The target is an XRE family transcriptional regulator from Cyanobacteriota.

Target sequence: MPIRNKIKALAESRGDNTNYKFWKRSGLPQTTAYRVYRNPAAYPSEAVLEVICAAYGVQPGDCLEYVPETASDEQDDSGD

Starting antibody Fv, numbered sequentially along each chain: VH: QVQLQQSGAELARPGASVKLSCKASGYTFTLVYNSWVKQRTGQGLEWIGENFAFFDNTYHNEKFRGKATLTADKSSSTAYVQLSSLTSEDSAVYFCARFNNITDEVYWGQGTLVTVSA VL: DVLMTQTPLSLPVSLGDQASISCRSSQSLLDDDGDNYQEWYLQKPGQSPKLLIYKMSGDLSGVPDRFSGSGSGTDFTLKISRVEAEDLGVYYCFQHFGGPSTFGGGTKLEIK

This is the structural model for those sequences.
Amino acid sequence: MPIRNKIKALAESRGDNTNYKFWKRSGLPQTTAYRVYRNPAAYPSEAVLEVICAAYGVQPGDCLEYVPETASDEQDDSGD
Amino acid sequence: QVQLQQSGAELARPGASVKLSCKASGYTFTLVYNSWVKQRTGQGLEWIGENFAFFDNTYHNEKFRGKATLTADKSSSTAYVQLSSLTSEDSAVYFCARFNNITDEVYWGQGTLVTVSA
Amino acid sequence: DVLMTQTPLSLPVSLGDQASISCRSSQSLLDDDGDNYQEWYLQKPGQSPKLLIYKMSGDLSGVPDRFSGSGSGTDFTLKISRVEAEDLGVYYCFQHFGGPSTFGGGTKLEIK
């Protein structure tokens, strides 16, 4: 799965360590909140991203990540 | 300072509808839950439901599904509850409450009396 | 729905007495982080409810330290160490964890 959401990790970094806490902060419908929190393969819609970004004070890029299918070497943005 | 101002008392006939309002000042309205609570004279508190203003989406106590419709108007910072098909059972004081998800603070309106009589 | 059962329904006291109010939930209100989603409210006649205890914390501004909450999971207690006249009214326990939020039936604290 090359594109994944990292919404759970984002929420945890703000102290929202449970599905319930994320649901309540995000204001999303419960089933949507639980789906995106539990499942990195769930793709949030534009509206879902907007509310998460507003609620946590972040950008869409903080909610998503690219994971290459083949990665025999590790990389980061600093190019070490 | 957050302040919640509820609309004035309502006198209604059975079968009618009323729409109660709760206006916020001193606070950003979009990322908050607007909750509604019913209290009949001499009775306890009963949670009706909550509305999240950003999506205008609602989560109800099942007892009030179809009776109470919760909405929000972001442009006026106002939450609403519409009570339909009124009966004497709907005569009560209705409180709005606002839960701030960031600060965990709760603020209450002054209550709105609804009287349903023939 | 989670049933919140308060006892007693009425609690007559003399000023200066200690008071204790119990609340039991039909389901656990404890999350995986150890937070209990249970609050205590006081409602005086003709007024809106006032939050006294938030998630079993006693540190709310404007709430006297004679109010304390204890308990976890399904059993919760509010204690008032020395009742004052301003403490009279109806106390409600409240949960916001198990499905729709619910209040207990209330406990009226009144003078003997």

All structures and binding outcomes here are computer predictions, not measurements.

## Variant 1

Heavy Tyr33 hydrogen-bonds to the backbone of target Trp23 and Lys24, and light Phe97 touches target Tyr20. What happens with tryptophan in place of heavy Tyr33 and tyrosine in place of light Phe97?

The pair is predicted to strengthen binding greatly, and this variant becomes the working design. The tryptophan keeps the bond to target Lys24 and also covers Gly27, while the tyrosine stays against target Tyr20. The broader ring may fit better, though either substitution could be responsible.

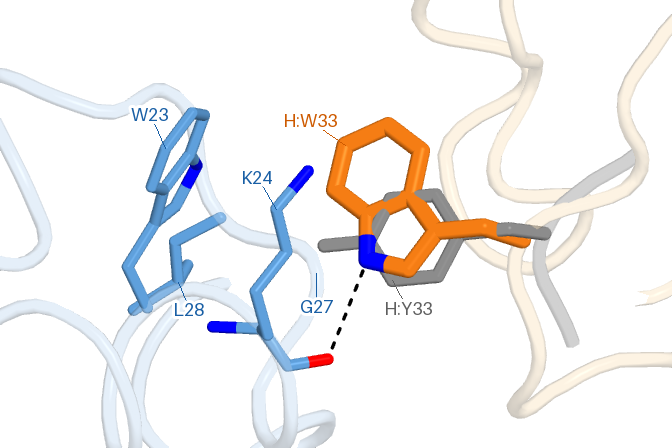
Tryptophan (orange) in place of heavy Tyr33 (gray), with target Trp23, Lys24 and Gly27 (blue). Here and below, any dashes link polar atoms that lie close in one sampled model; the description keeps to bonds found in a majority of the models.

## Variant 2

Heavy Phe52 rests on target Ser26 and Gly27, and light Tyr37 on target Tyr20. How do tyrosine in place of heavy Phe52 and asparagine in place of light Tyr37 fare?

The variant ranks far lower than the working design. No reliable bound structure emerges, so contacts cannot explain the drop.

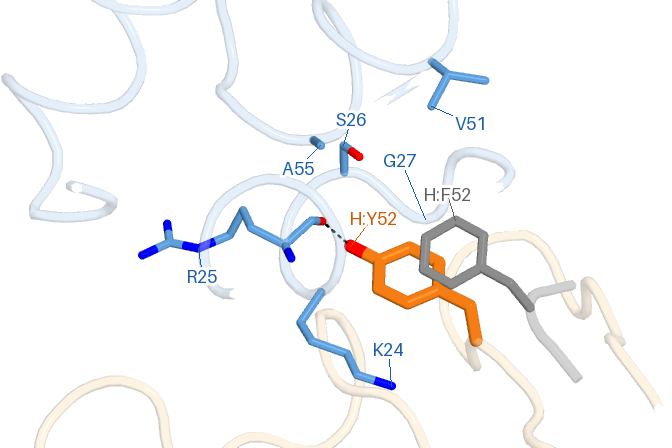
Tyrosine in place of heavy Phe52, near target Ser26 and Gly27.

## Variant 3

Heavy Asn101 now hydrogen-bonds to target Tyr20, and heavy Ile102 touches target Lys24 and Arg25. What follows from histidine in place of heavy Asn101 and leucine in place of heavy Ile102?

Together they are predicted to be beneficial, and both are kept. Histidine preserves the hydrogen bond, while leucine reaches target Tyr20 and Lys21 as well as Lys24 and Arg25. Its different branching may suit the nonpolar parts of these side chains.

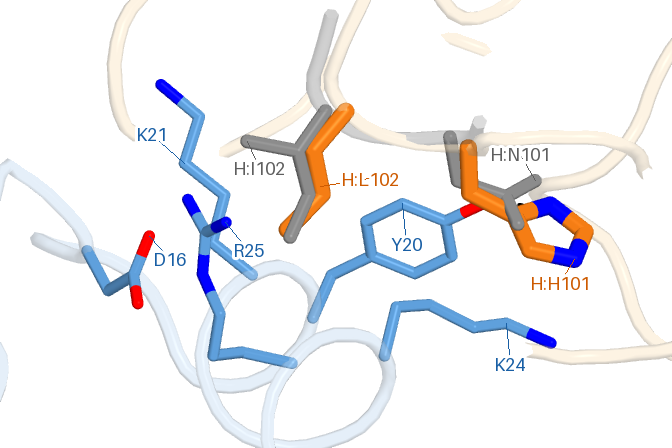
Histidine and leucine in place of heavy Asn101 and Ile102, with target Tyr20, Lys21, Lys24 and Arg25.

## Variant 4

Light Asp31 hydrogen-bonds to target Thr18, light Tyr97 touches target Tyr20, and light Gly98 has no lasting contact. What of glutamate in place of light Asp31 and phenylalanine in place of both light Tyr97 and Gly98?

These are expected to reduce affinity. The substituted positions keep the same contacts, but the bond from heavy His101 to target Tyr20 disappears, suggesting an indirect cost.

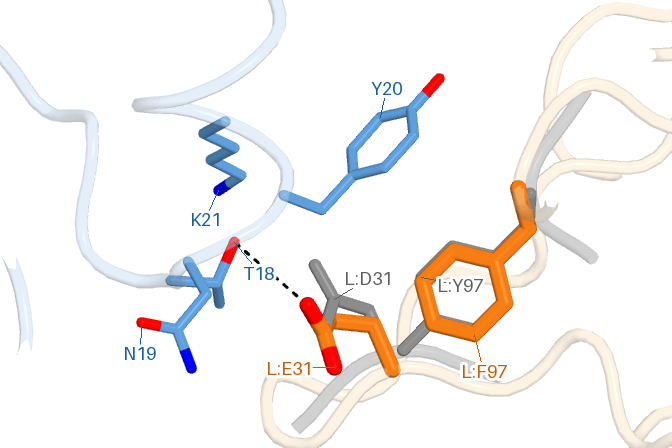
Glutamate and phenylalanine in place of light Asp31 and Tyr97, beside target Thr18 and Tyr20.

## Variant 5

Heavy Phe52 covers target Ser26 and Gly27, while light Asp31 bonds to target Thr18. What is the effect of asparagine in place of heavy Phe52 and threonine in place of light Asp31?

Binding is predicted to weaken sharply, with no dependable model of the complex. A small polar amide may be a poor stand-in for the ring.

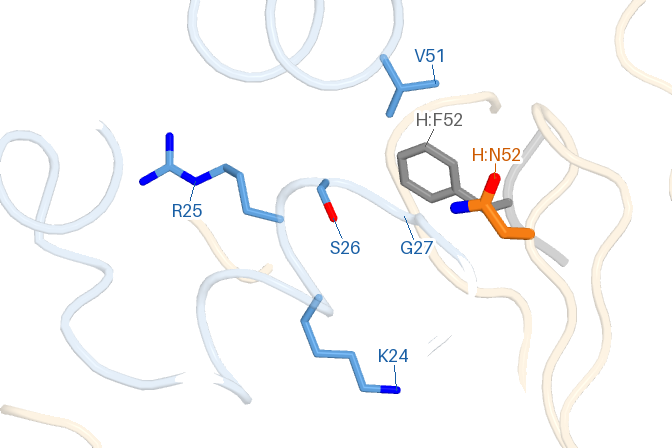
Asparagine in place of heavy Phe52, near target Ser26 and Gly27.

## Variant 6

Heavy Phe55 touches target Leu28, Ala47 and Val51, heavy Asn57 bonds to target Gly27's backbone, and light Asp33 forms a salt bridge with target Lys21. What about leucine in place of heavy Phe55, methionine in place of heavy Asn57 and asparagine in place of light Asp33?

The set is predicted to be strongly deleterious, and its placement is uncertain. Methionine lacks asparagine's hydrogen-bonding amide and asparagine lacks aspartate's charge, so either loss could contribute.

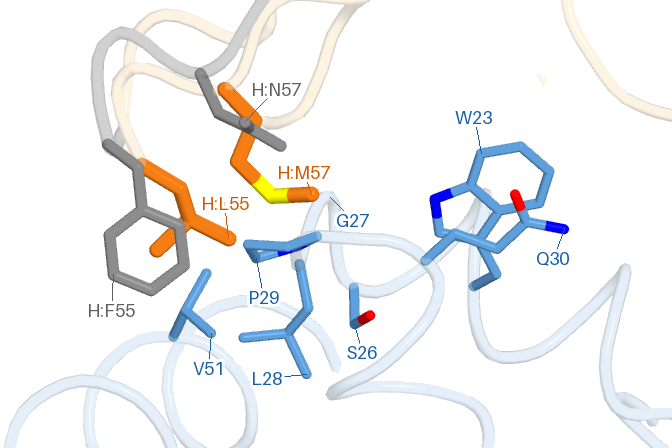
Leucine and methionine in place of heavy Phe55 and Asn57, overlaid on the earlier pose by target Gly27, Leu28 and Val51.

## Variant 7

Heavy Phe52 meets target Ser26 and Gly27, and heavy Leu102 sits among target Tyr20, Lys21, Lys24 and Arg25. How do proline in place of heavy Phe52 and glutamate in place of heavy Leu102 compare?

They rank far lower and yield no trustworthy structure. Despite the positive charges nearby, glutamate may sacrifice useful nonpolar contact, and proline may distort its loop.

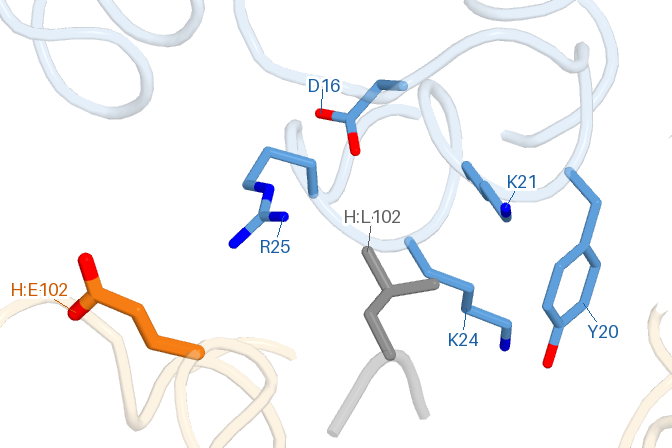
Glutamate in place of heavy Leu102, overlaid on the earlier pose by target Lys21, Lys24 and Arg25.

## Variant 8

Heavy Leu31 touches target Ala54 and Ala55, heavy Phe55 meets target Leu28, Ala47 and Val51, and light Tyr97 meets target Tyr20. What results from aspartate in place of heavy Leu31, leucine in place of heavy Phe55 and arginine in place of light Tyr97?

Affinity is expected to fall steeply. The binding geometry is unresolved, but placing charges against largely nonpolar surfaces is a plausible cost.

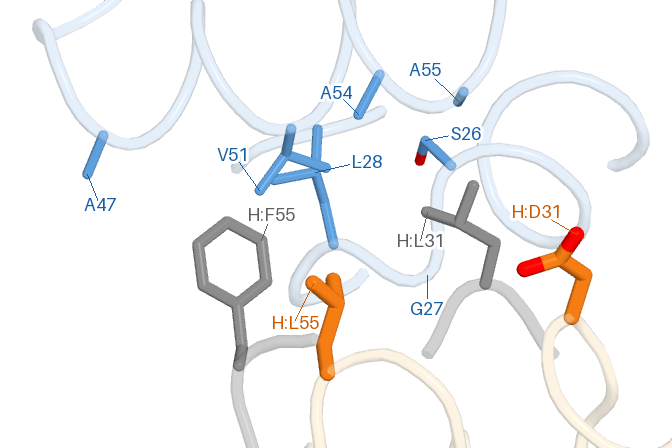
Aspartate and leucine in place of heavy Leu31 and Phe55, with target Leu28, Val51, Ala54 and Ala55.

## Variant 9

Heavy Phe54 lies along target Glu50, Val51 and Ala54, and heavy Tyr59 against target Trp23. What happens with valine in place of heavy Phe54 and leucine in place of heavy Tyr59?

The variant ranks much lower. Leucine still meets target Trp23, but valine reaches only target Val51, so reduced coverage of that helix probably contributes.

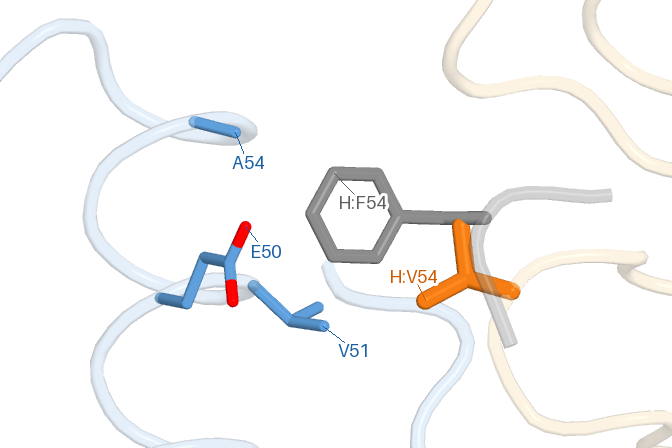
Valine in place of heavy Phe54, with target Glu50, Val51 and Ala54.

## Variant 10

Light Asp31 bonds to target Thr18, and light Tyr97 leans on target Tyr20. Where do phenylalanine in place of light Asp31 and histidine in place of light Tyr97 leave the design?

The pair is predicted to be roughly neutral and is not adopted. Histidine stays against target Tyr20, phenylalanine finds no stable partner, and light Asp35 loses its salt bridge to target Lys21. That bridge and the bond to target Thr18 appear dispensable here.

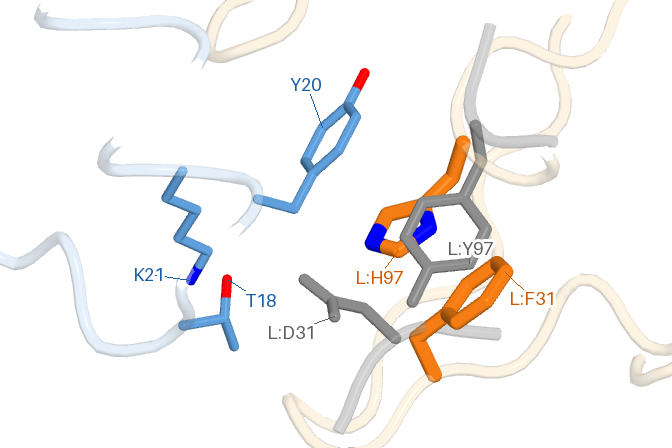
Phenylalanine and histidine in place of light Asp31 and Tyr97, near target Thr18 and Tyr20.

## Variant 11

Heavy His101 bonds to target Tyr20, and heavy Leu102 contacts target Tyr20, Lys21, Lys24 and Arg25. What does glutamine in place of each do?

It is predicted to weaken binding greatly. Heavy Gln101 touches target Lys24 but loses the hydrogen bond, and heavy Gln102 only grazes target Arg25. Flexible polar side chains seem to fill this site poorly.

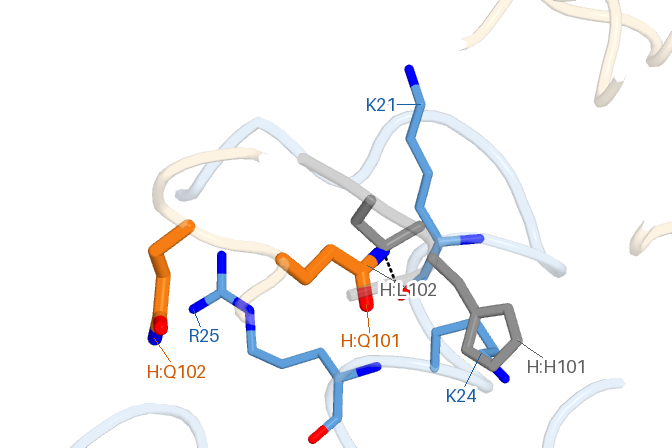
Glutamines in place of heavy His101 and Leu102, with the old binder overlaid on the new pose by target Lys21, Lys24 and Arg25.

## Variant 12

Light Asp31 bonds to target Thr18, and light Asp33 pairs with target Lys21. How do leucine in place of light Asp31 and tyrosine in place of light Asp33 fare?

They rank far lower. Leucine touches target Tyr20 and tyrosine target Asn17, but both polar interactions vanish. Since variant 10 tolerates losing light Asp31, the light Asp33 salt bridge is the likelier cost.

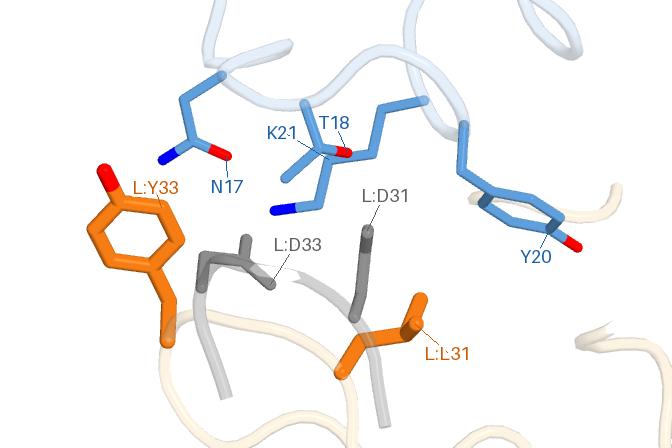
Leucine and tyrosine in place of light Asp31 and Asp33, with target Asn17, Thr18, Tyr20 and Lys21.

## Variant 13

Heavy Phe55 contacts target Leu28, Ala47 and Val51, heavy Tyr59 meets target Trp23, and light Tyr37 meets target Tyr20. What comes of tyrosine in place of heavy Phe55 and tryptophan in place of both heavy Tyr59 and light Tyr37?

The combination is predicted to be deleterious. The larger rings add contacts with target Pro29, Val48 and Lys21, yet heavy His101 and Leu102 lose interactions with target Tyr20. Extra bulk may shift the fit elsewhere.

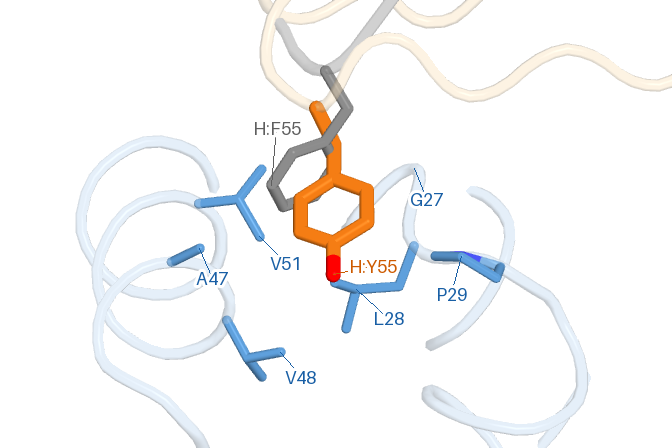
Tyrosine in place of heavy Phe55, among target Leu28, Pro29, Val48 and Val51.

## Variant 14

Heavy Val32 has no lasting contact, heavy Phe55 touches target Leu28, Ala47 and Val51, and heavy Asn57 bonds to target Gly27. What about histidine in place of heavy Val32 and threonine in place of both heavy Phe55 and Asn57?

These are expected to enhance affinity, and all three enter the working design. Both threonines hydrogen-bond to target Gly27's backbone and touch Leu28, while heavy Tyr59 gains a bond to target Gln30's backbone. Short hydroxyl-bearing side chains may suit this loop, though the histidine, without steady contact, could help indirectly.

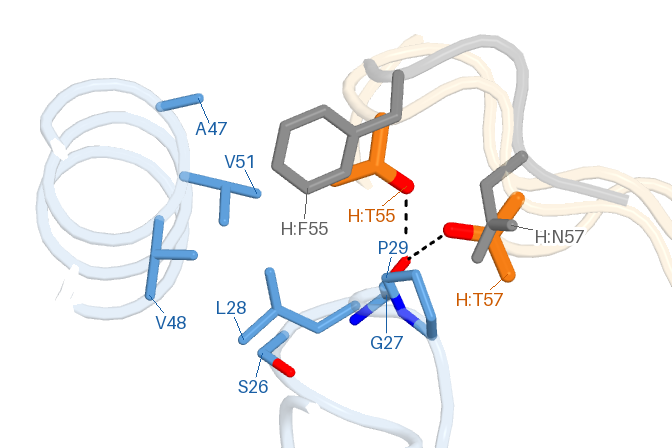
Threonines in place of heavy Phe55 and Asn57, beside target Gly27 and Leu28.

## Variant 15

Heavy Phe52 rests on target Ser26 and Gly27, and heavy Leu102 on target Tyr20, Lys21, Lys24 and Arg25. What follows from threonine in place of heavy Phe52 and phenylalanine in place of heavy Leu102?

Much weaker binding is predicted. Threonine scarcely reaches target Gly27, phenylalanine misses target Tyr20, and heavy Leu31 leaves target Ala54 and Ala55. Either substitution may unsettle the fit.

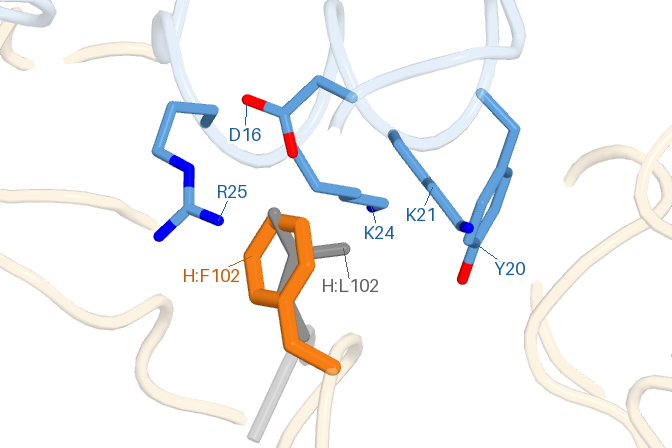
Phenylalanine in place of heavy Leu102, with target Tyr20, Lys21, Lys24 and Arg25.

## Variant 16

Heavy Leu31 touches target Ala54 and Ala55, while light Tyr37 and Tyr97 meet target Tyr20. What happens with tryptophan in place of heavy Leu31, asparagine in place of light Tyr37 and leucine in place of light Tyr97?

The variant ranks lower. All three keep their partners, so their contacts do not explain the decline. Losses elsewhere, such as heavy Thr55 parting from target Leu28, may matter.

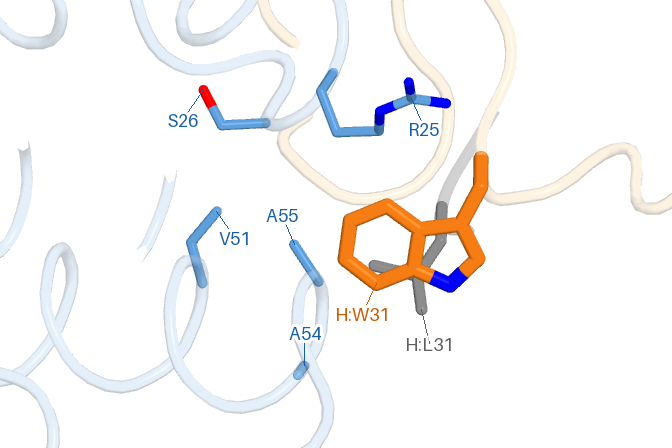
Tryptophan in place of heavy Leu31, near target Ala54 and Ala55.

## Variant 17

Heavy Phe52 covers target Ser26 and Gly27, heavy Phe54 meets target Glu50, Val51 and Ala54, and light Asp35 pairs with target Lys21. How do leucine in place of heavy Phe52, tryptophan in place of heavy Phe54 and glycine in place of light Asp35 compare?

They are expected to reduce affinity greatly. Leucine loses target Ser26, tryptophan trades target Glu50 for Ala55, and the salt bridge disappears. Heavy Leu31 also loses both target alanines, perhaps displaced by the larger ring.

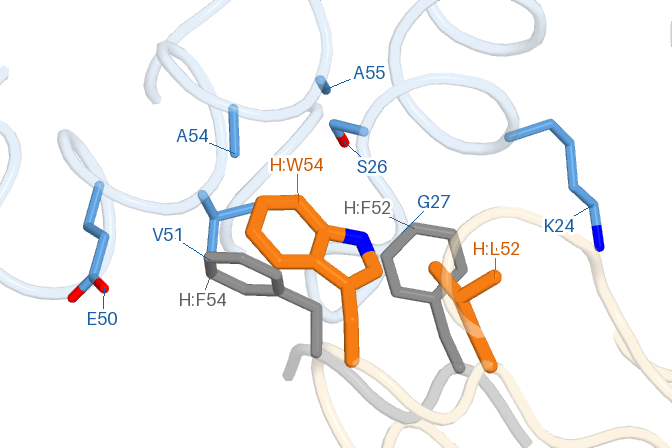
Leucine and tryptophan in place of heavy Phe52 and Phe54, with target Gly27, Val51, Ala54 and Ala55.

## What the predictions favor

The best design is variant 14, which includes the substitutions from variants 1 and 3 and ranks far higher than the start.

Its sequence: VH: QVQLQQSGAELARPGASVKLSCKASGYTFTLHWNSWVKQRTGQGLEWIGENFAFTDTTYHNEKFRGKATLTADKSSSTAYVQLSSLTSEDSAVYFCARFNHLTDEVYWGQGTLVTVSA VL: DVLMTQTPLSLPVSLGDQASISCRSSQSLLDDDGDNYQEWYLQKPGQSPKLLIYKMSGDLSGVPDRFSGSGSGTDFTLKISRVEAEDLGVYYCFQHYGGPSTFGGGTKLEIK

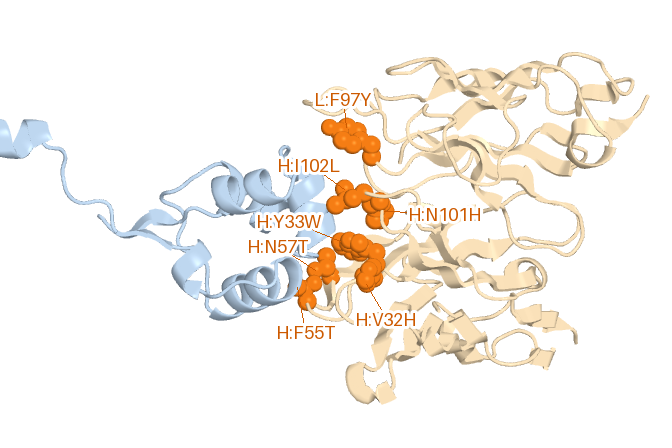
The final complex, with the target pale blue, the binder pale orange and side chains that differ from the start as orange spheres.

Around the target's Gly27 loop, the predictions favor tryptophan at heavy 33, phenylalanine at heavy 52 and small hydrogen-bonding threonines at heavy 55 and 57. Nonpolar heavy Leu31 and Phe54 cover the helix bearing target Val51 and Ala54, and heavy Tyr59 meets target Trp23.

Along target Tyr20 to Arg25, they favor histidine at heavy 101, leucine at heavy 102 and rings at light 37 and 97. Acidic side chains complement the lysines: heavy Glu50 pairs with target Lys24, and light Asp33 and Asp35 with target Lys21.

The predictions argue against replacing heavy Phe52, removing the charge at light 33, putting polar side chains at heavy 102, or resizing heavy Phe54. Because every variant combines substitutions, each of these preferences remains an inference.